# A nanobody against the strand surface of a DUF3970 protein

One tyrosine stands out on the DUF3970 domain-containing protein from Bacillaceae. It sits on a strand of this target, where the starting nanobody's CDR3 loop gathers around it. All structures and binding effects described here are computed, and none has been measured.

Target sequence, possibly one domain of the protein: MKGESIMKVEIKKFELIEMYVEDKEYDVVNKEINKYRKQGFSATNPTTQYRHPGNEEDKTYWSKLTKKVEII

Starting nanobody: EVQLVESGGRLVRTGGSLRLSCAASGRTSGINTMGWFRQAPGKEREVVAAILISGGRKMHADFVKGRFTISRDNAKNTVYLQMNSLKPEDTAVYYCAAFAPSSSGLIESYWGQGTQVTVSS

The predicted pose of the binder on its target:
């Protein structure tokens, strides 16, 4: 273990795979993101979107799923 | 307004190979990611592989690494899943999906109808 130590620096570049989950129910989106986190994805907390502004019946929840993939 | 049509699912023996295809049509210019998902009876849907439309970078789930390969025909808006060394636990309905972010906060996700893959012992 002892001896000459030479620091090696390796620069890695990544791209992000982005995917989305969406549902009318918050709990469904939350369960989905927990599932994909087990597959190594990062996920945003569920947030809302409206297909028709001002219409609560068109409300859905969505999350962005991301995973880094190395560029070499 | 994107339509995804999968094809290629069938019955194969353990150890066999199979190639799935997913053709995308419609307003495809906004798609930034396409991928394959699968769902076995009584199980939750899981990601199998994904590909960035720009640059072609790929992700494969750990459980298929080395056996499955996602690829894309840049000229045809078609993605493929090459499946080798198939096991009975790969039996599932395989779905193609496409994802397009919206600048207005709307996201779009599109899904095909699914294609059945059955791997017999």
């Amino acid at each position: 273990m002892k001896g000459e130590s030479i620091m090696k620096v390796e620069i890695k570049k990544f791209e992000l795979i982005e995917m989305y989950v969406e549902d009318k129910e918050y709990d469904v989106v939350n369960k989905e993101i927990n599932k994909y986190r087990k597959q190594g994805f990062s996920a945003t907390n569920p947030t809302t979107q409206y297909r028709h502004p001002g219409n609560e019946e068109d409300k859905t929840y969505w999350s962005k799923l991301t995973k880094k993939v190395e560029i070499i | 307004e994107v339509q995804l049509v999968e094809s290629g699912g069938r019955l194969v023996r353990t150890g066999g190979s199979l190639r799935l295809s997913c053709a995308a049509s419609g307003r495809t210019s906004g798609i930034n990611t396409m991928g394959w998902f699968r769902q076995a009876p009584g199980k939750e849907r899981e990601v199998v592989a994904a590909i960035l439309i720009s640059g072609g970078r790929k992700m494969h789930a750990d459980f298929v690494k080395g056996r499955f390969t996602i690829s894309r025909d840049n000229a045809k808006n078609t993605v493929y899943l090459q499946m080798n060394s198939l096991k009975p636990e790969d039996t599932a309905v395989y779905y193609c999906a496409a994802f397009a972010p919206s600048s207005s906060g709307l996201i779009e996700s599109y899904w095909g109808q699914g294609t059945q893959v059955t791997v017999s012992s």

Numbering runs sequentially along each chain, not by an antibody scheme, which makes that tyrosine target Y20. Nearby, CDR1 and CDR2 meet target residues E15 to E18, while the nanobody's framework rests against the target's helical K35, Y36 and Q39. Each candidate makes one swap in the best design so far and is compared with it.

## CDR1 and CDR2 along the strand

The first candidate carries T33R in CDR1, replacing a threonine that hydrogen-bonds to the backbone of target E18. The swap is expected to hurt. No reliable pose emerges, but a threonine within reach of the target's backbone probably leaves little room for a long, charged arginine.

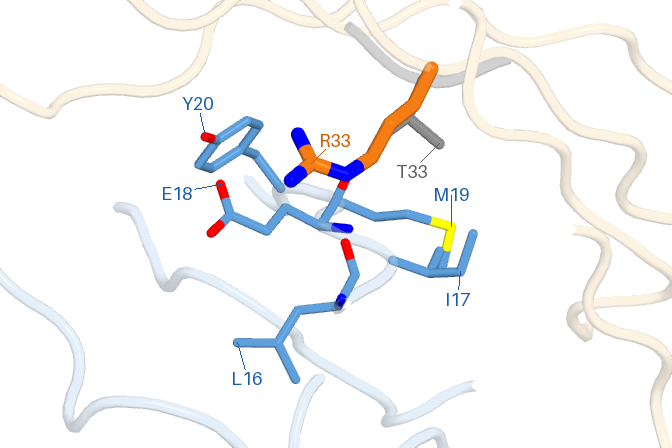
T33R is overlaid on the earlier pose near target E18 and M19, with the old side chain gray, the new one orange and target residues blue. These views use one predicted model apiece and draw its polar contacts as dashes; the text goes by what most predictions agree on, which may be fewer bonds.

In CDR2, L52 lies against target E15, L16 and I17, and L52Y puts an aromatic ring and a hydroxyl there. This is expected to hurt binding, and the nanobody's placement becomes uncertain. A branched leucine may follow this stretch of strand more closely than a longer, rigid ring can.

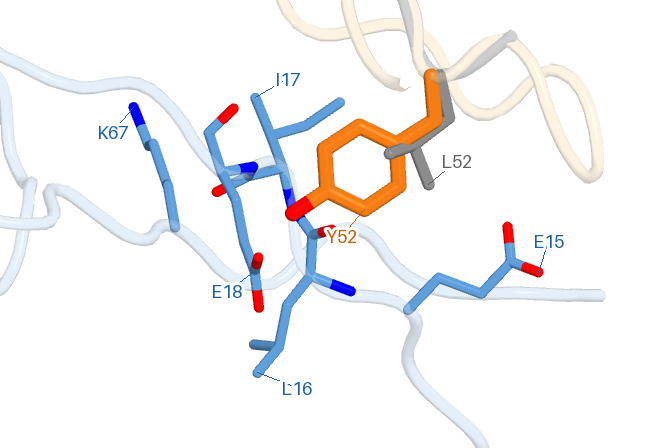
L52Y is overlaid on the earlier pose beside target E15, L16 and I17.

L52W replaces the same leucine, and its contacts with target E15 to I17, with a broader and more hydrophobic ring system. Tryptophan is also expected to hurt, again without a dependable pose. Taken together, the two aromatics suggest that shape matters more here than added surface, and L52 stays.

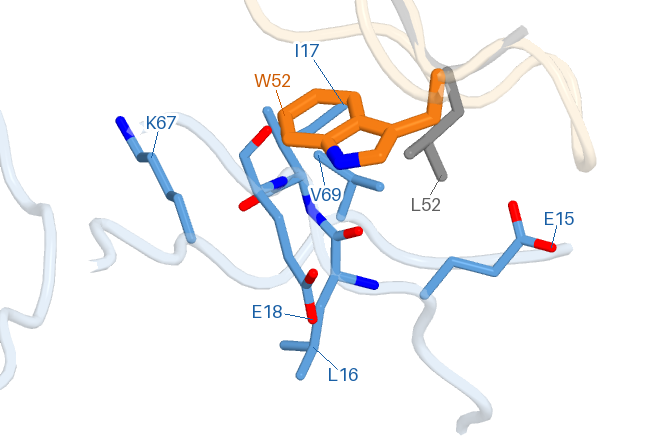
L52W is shown on the earlier pose with target E15 to E18, K67 and V69.

## CDR3 around target R51 and Y20

The nanobody's L106 rests on target Q49 and R51. Shortening it and adding a hydroxyl, through L106T, is expected to hurt. The modelled complex is too uncertain to show new contacts. Leucine plausibly covers the nonpolar stems of those two target side chains, which threonine would struggle to reach.

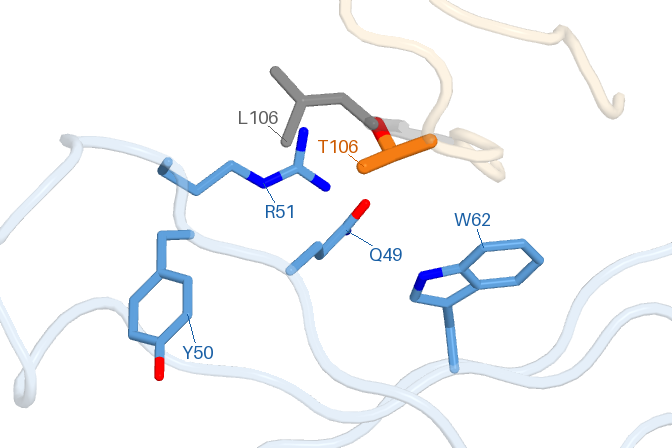
L106T is placed on the earlier pose near target Q49, R51 and W62.

E108A trims away the CDR3 glutamate that forms a salt bridge with target R51. The change is expected to hurt, and it leaves no trustworthy pose. Alanine gives up both charge and reach, so the cost may come from losing touch with target R51, without the charge itself being essential.

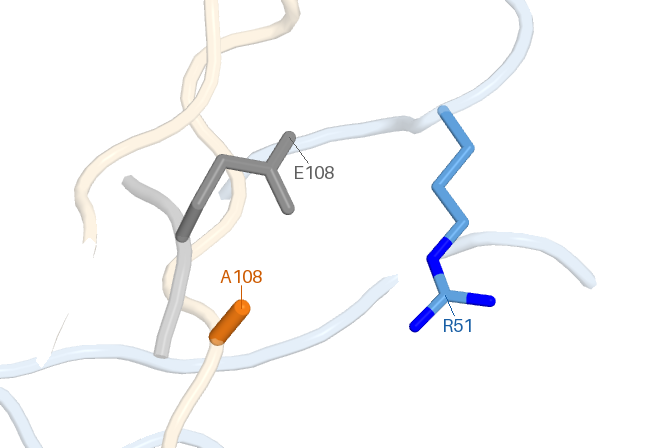
E108A is shown beside target R51.

P101 sits against target Y20, and P101L exchanges its constrained ring for a larger, flexible hydrocarbon. This swap is expected to help, and the candidate becomes the best design so far. L101 keeps the contact with target Y20, while the nanobody's N32 gains a hydrogen bond to that tyrosine and E108 loses its salt bridge with target R51. Freeing the backbone from proline may let the loops settle better around the ring.

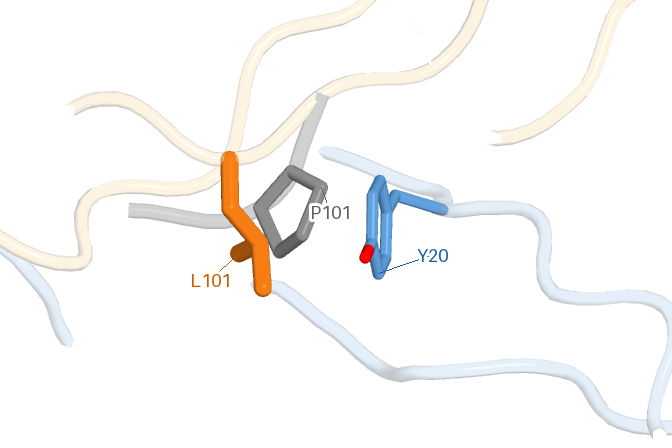
P101L is shown next to target Y20.

## Small side chains in the three loops

With L101 carried forward, T33A removes the CDR1 hydroxyl that bonds to the backbone of target E18. It is expected to hurt badly. No pose can be assigned with confidence, but alanine's side chain cannot make that bond, which suggests that being small is not enough at this position.

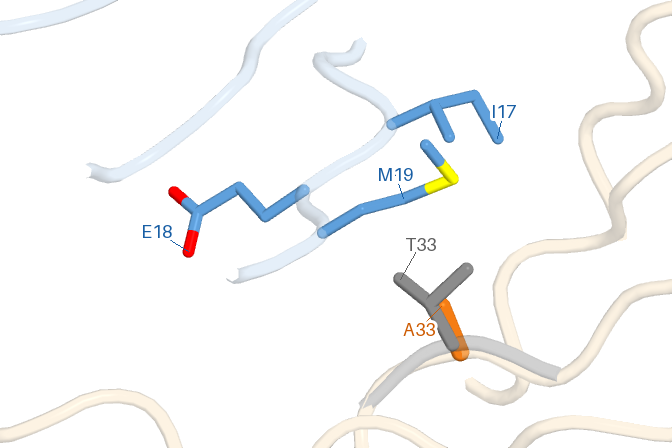
T33A is overlaid on the earlier pose beside target I17, E18 and M19.

S54 in CDR2 has no consistent contact with the target, and S54I gives it a larger, hydrophobic side chain. Binding is expected to stay about the same, so serine remains. I54 only grazes target E15, and the nanobody's M59 picks up a contact with target V69. The position seems too peripheral to bury much of the new surface.

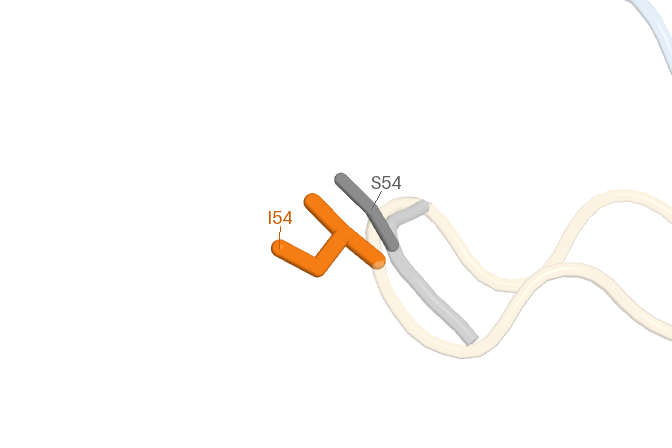
S54I is shown with no target residue near enough to draw.

A100L enlarges a CDR3 alanine that only brushes target Y20, between the nanobody's F99 and L101. The larger residue is expected to hurt, and the binding geometry becomes unclear. One reading is that anything beyond a methyl group disturbs the loop that presents those two neighbours to the tyrosine.

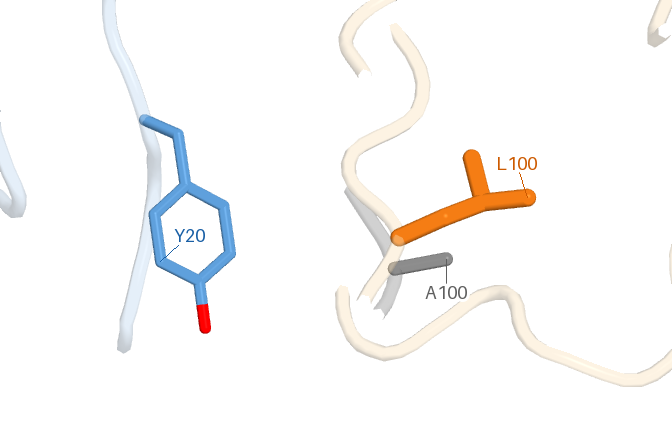
A100L is shown alongside target Y20.

T33W puts the largest side chain in place of the threonine bonded to the backbone of target E18. This candidate is expected to hurt binding severely and has no credible pose. An indole probably cannot fit so close to the strand or reproduce the hydroxyl's geometry.

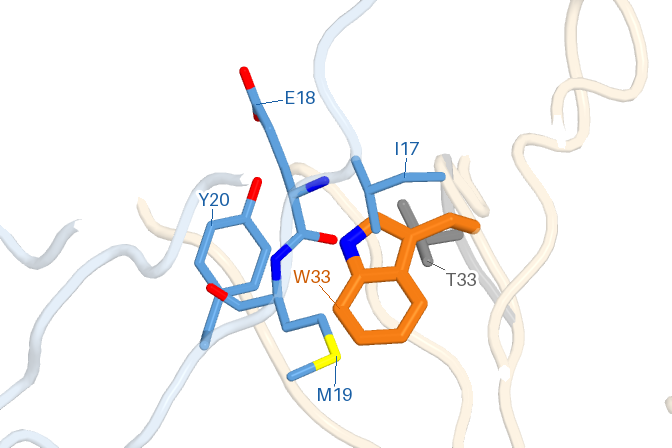
T33W is laid onto the earlier pose near target I17 to Y20.

## CDR2 beside target E15

The nanobody's R57 stretches across target E15, V69 and I71, and in the starting design it forms a salt bridge with that glutamate. R57T, which makes it short and neutral, is expected to help greatly and is carried forward. T57 touches the same target residues and hydrogen-bonds to E15, while the nanobody's M59 gains contact with target V69. Shedding bulk may let CDR2 sit more comfortably, outweighing the attraction between opposite charges.

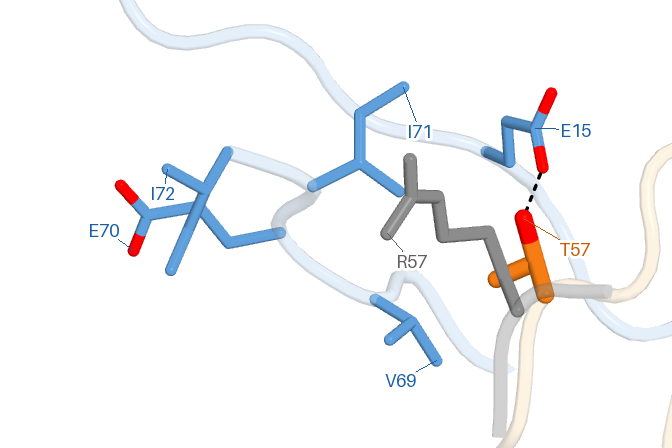
R57T is shown with target E15, V69 and I71.

## The centre of the site, target E18 to Y20

F99 in CDR3 covers target M19 and Y20. Replacing its ring with a charged side chain, in F99R, is expected to hurt a great deal. The prediction offers no firm pose. Methionine and tyrosine make a largely nonpolar patch that suits phenylalanine, and burying arginine there would likely be costly.

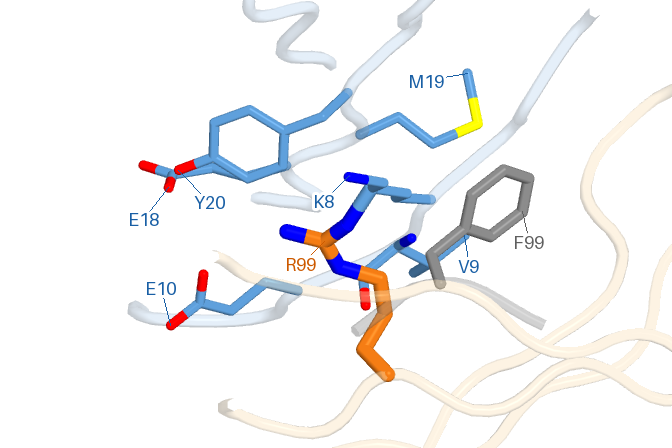
F99R is shown among target residues including E10, E18, M19 and Y20.

A100S adds just a hydroxyl to the CDR3 alanine that lightly touches target Y20. Small as it is, the swap is expected to hurt substantially. S100 makes the same glancing contact, but the nanobody's N32 loses its hydrogen bond to the tyrosine. Alongside A100L, this suggests that alanine supports a loop arrangement with little tolerance for added bulk or polarity.

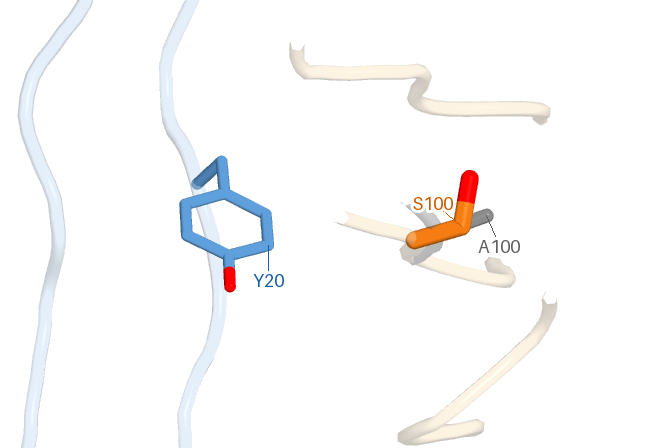
A100S is shown beside target Y20.

T33N offers an amide in place of the hydroxyl that bonds to the backbone of target E18. It is expected to hurt sharply. N33 still makes that bond, yet three other nanobody residues lose something: N32 its bond to target Y20, T57 its contact with target I71, and M59 its contact with target I17. The longer side chain may keep its bond only by shifting the nanobody. All the swaps here point to a need for both threonine's compact shape and its hydroxyl.

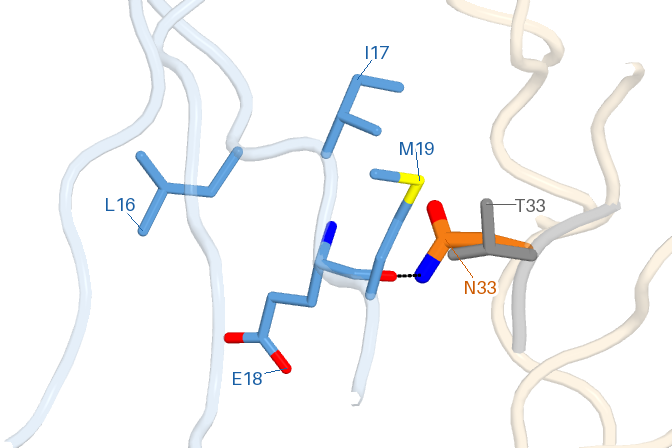
T33N is shown against target L16, I17, E18 and M19.

## CDR2 near target E15 and V69

T57G removes the side chain that hydrogen-bonds to target E15 and also lies against target V69 and I71. The swap is expected to help, giving a new best design so far. G57 bonds to target E15 through its backbone, while the side-chain packing disappears, as does the contact between the nanobody's M59 and target V69. The progression from arginine to threonine to glycine suggests that an unhindered approach to the glutamate matters more than that packing.

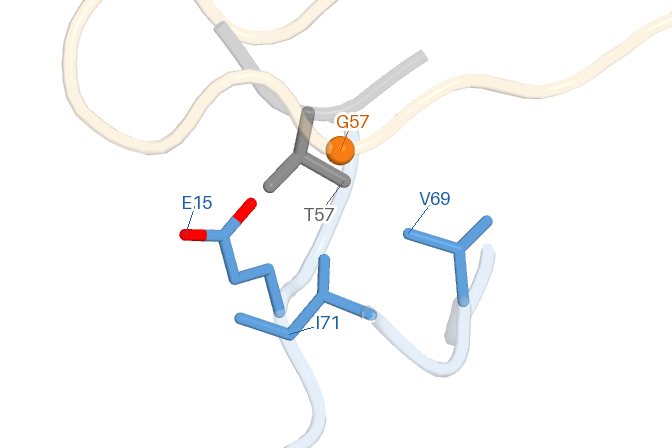
T57G is shown near target E15, V69 and I71.

Next door, the nanobody's K58 makes only marginal contact with target I17 and V69. K58A is expected to make little difference, and lysine is retained. A58 skims the same residues, so the long side chain and its charge probably contribute little to the interface.

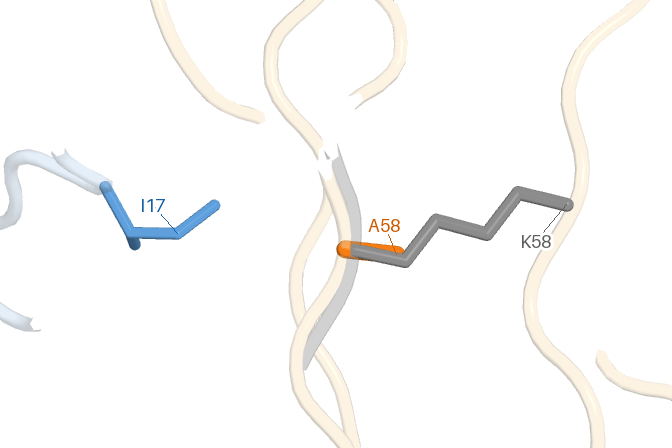
K58A is shown with target I17.

## The CDR3 edge at target R51

In the best design so far, E108 is only loosely in touch with target Y20 and R51. E108M, which removes the charge but keeps a long side chain, is expected to leave binding much as it is and is not adopted. M108 packs against target R51, perhaps trading a weak electrostatic attraction for a similarly modest nonpolar contact.

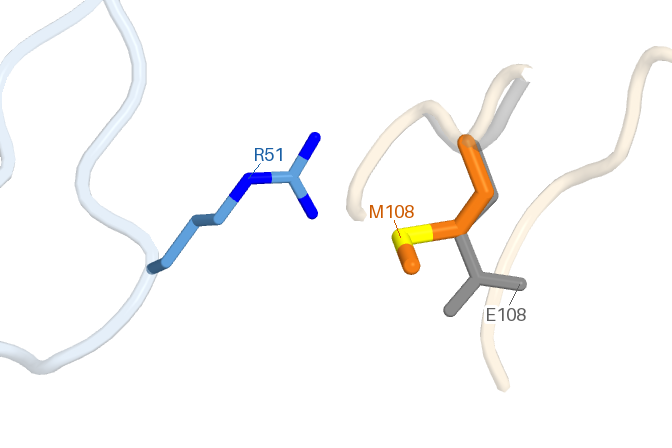
E108M is shown next to target R51.

E108Y puts an aromatic ring in place of the same glutamate at the fringe of target Y20 and R51. It is expected neither to help nor to hurt appreciably, so E108 stays. Y108 lies against target R51, the backbone of the nanobody's G56 bonds to target E15, and its S109 bonds to the backbone of target Y20. Meanwhile, L101 loses its packing against target Y20, and L106 against target R51. The gains and losses may simply cancel.

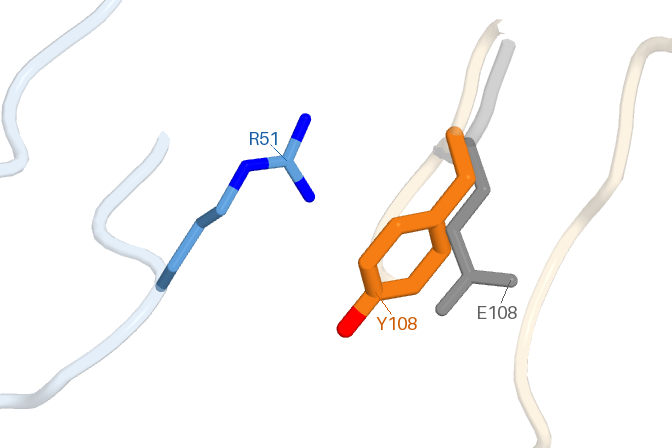
E108Y is shown alongside target R51.

## The whole interface

The best design overall is P101L+R57G, with the glycine reached by way of threonine. It is predicted to bind far better than the start, and its interface is modelled with confidence.

Final nanobody: EVQLVESGGRLVRTGGSLRLSCAASGRTSGINTMGWFRQAPGKEREVVAAILISGGGKMHADFVKGRFTISRDNAKNTVYLQMNSLKPEDTAVYYCAAFALSSSGLIESYWGQGTQVTVSS

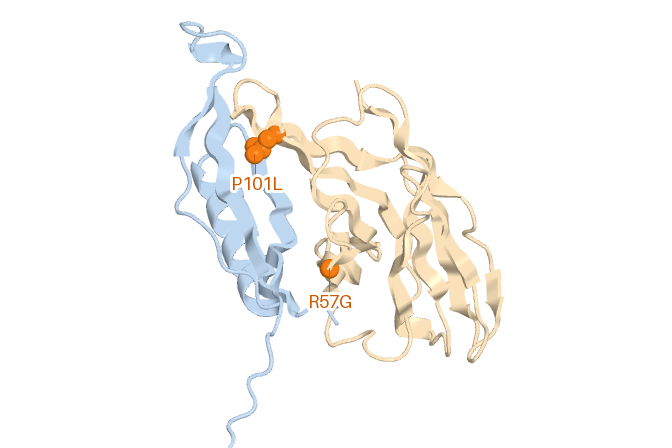
The final complex shows the target in pale blue and the nanobody in pale orange, with orange spheres marking P101L+R57G.

## What this target wants from a binder

The predictions favor a hydrophobic cluster around target Y20, made by the nanobody's F99, L101 and I107, with a hydrogen bond from N32. Position 99 does much better with phenylalanine than arginine, and position 101 prefers leucine to proline. Position 100 is best left as alanine despite its slight contact. On the target's E18 backbone, the favored partner is T33, and even an amide that preserves the bond fares poorly.

Near target E15, the predictions favor leucine over large aromatics at binder position 52 and minimal bulk at 57, where glycine bonds through its backbone. Against target Q49 and R51, binder position 106 prefers leucine to a shorter, polar threonine. Positions 54, 58 and 108 offer some freedom without a predicted gain, although alanine at 108 is unfavorable in the starting design.

In the modelled framework, F37 and V47 meet target Y36, and the backbones of R45 and V47 bond to target K35 and Q39. These binder positions, like N32, M59 and I107, are not varied here, so their importance rests on contacts alone. Overall, the predictions favor a close fit along the target's strand and argue against extra bulk at binder positions 33, 52, 57 and 100, or a positive charge facing target M19 and Y20.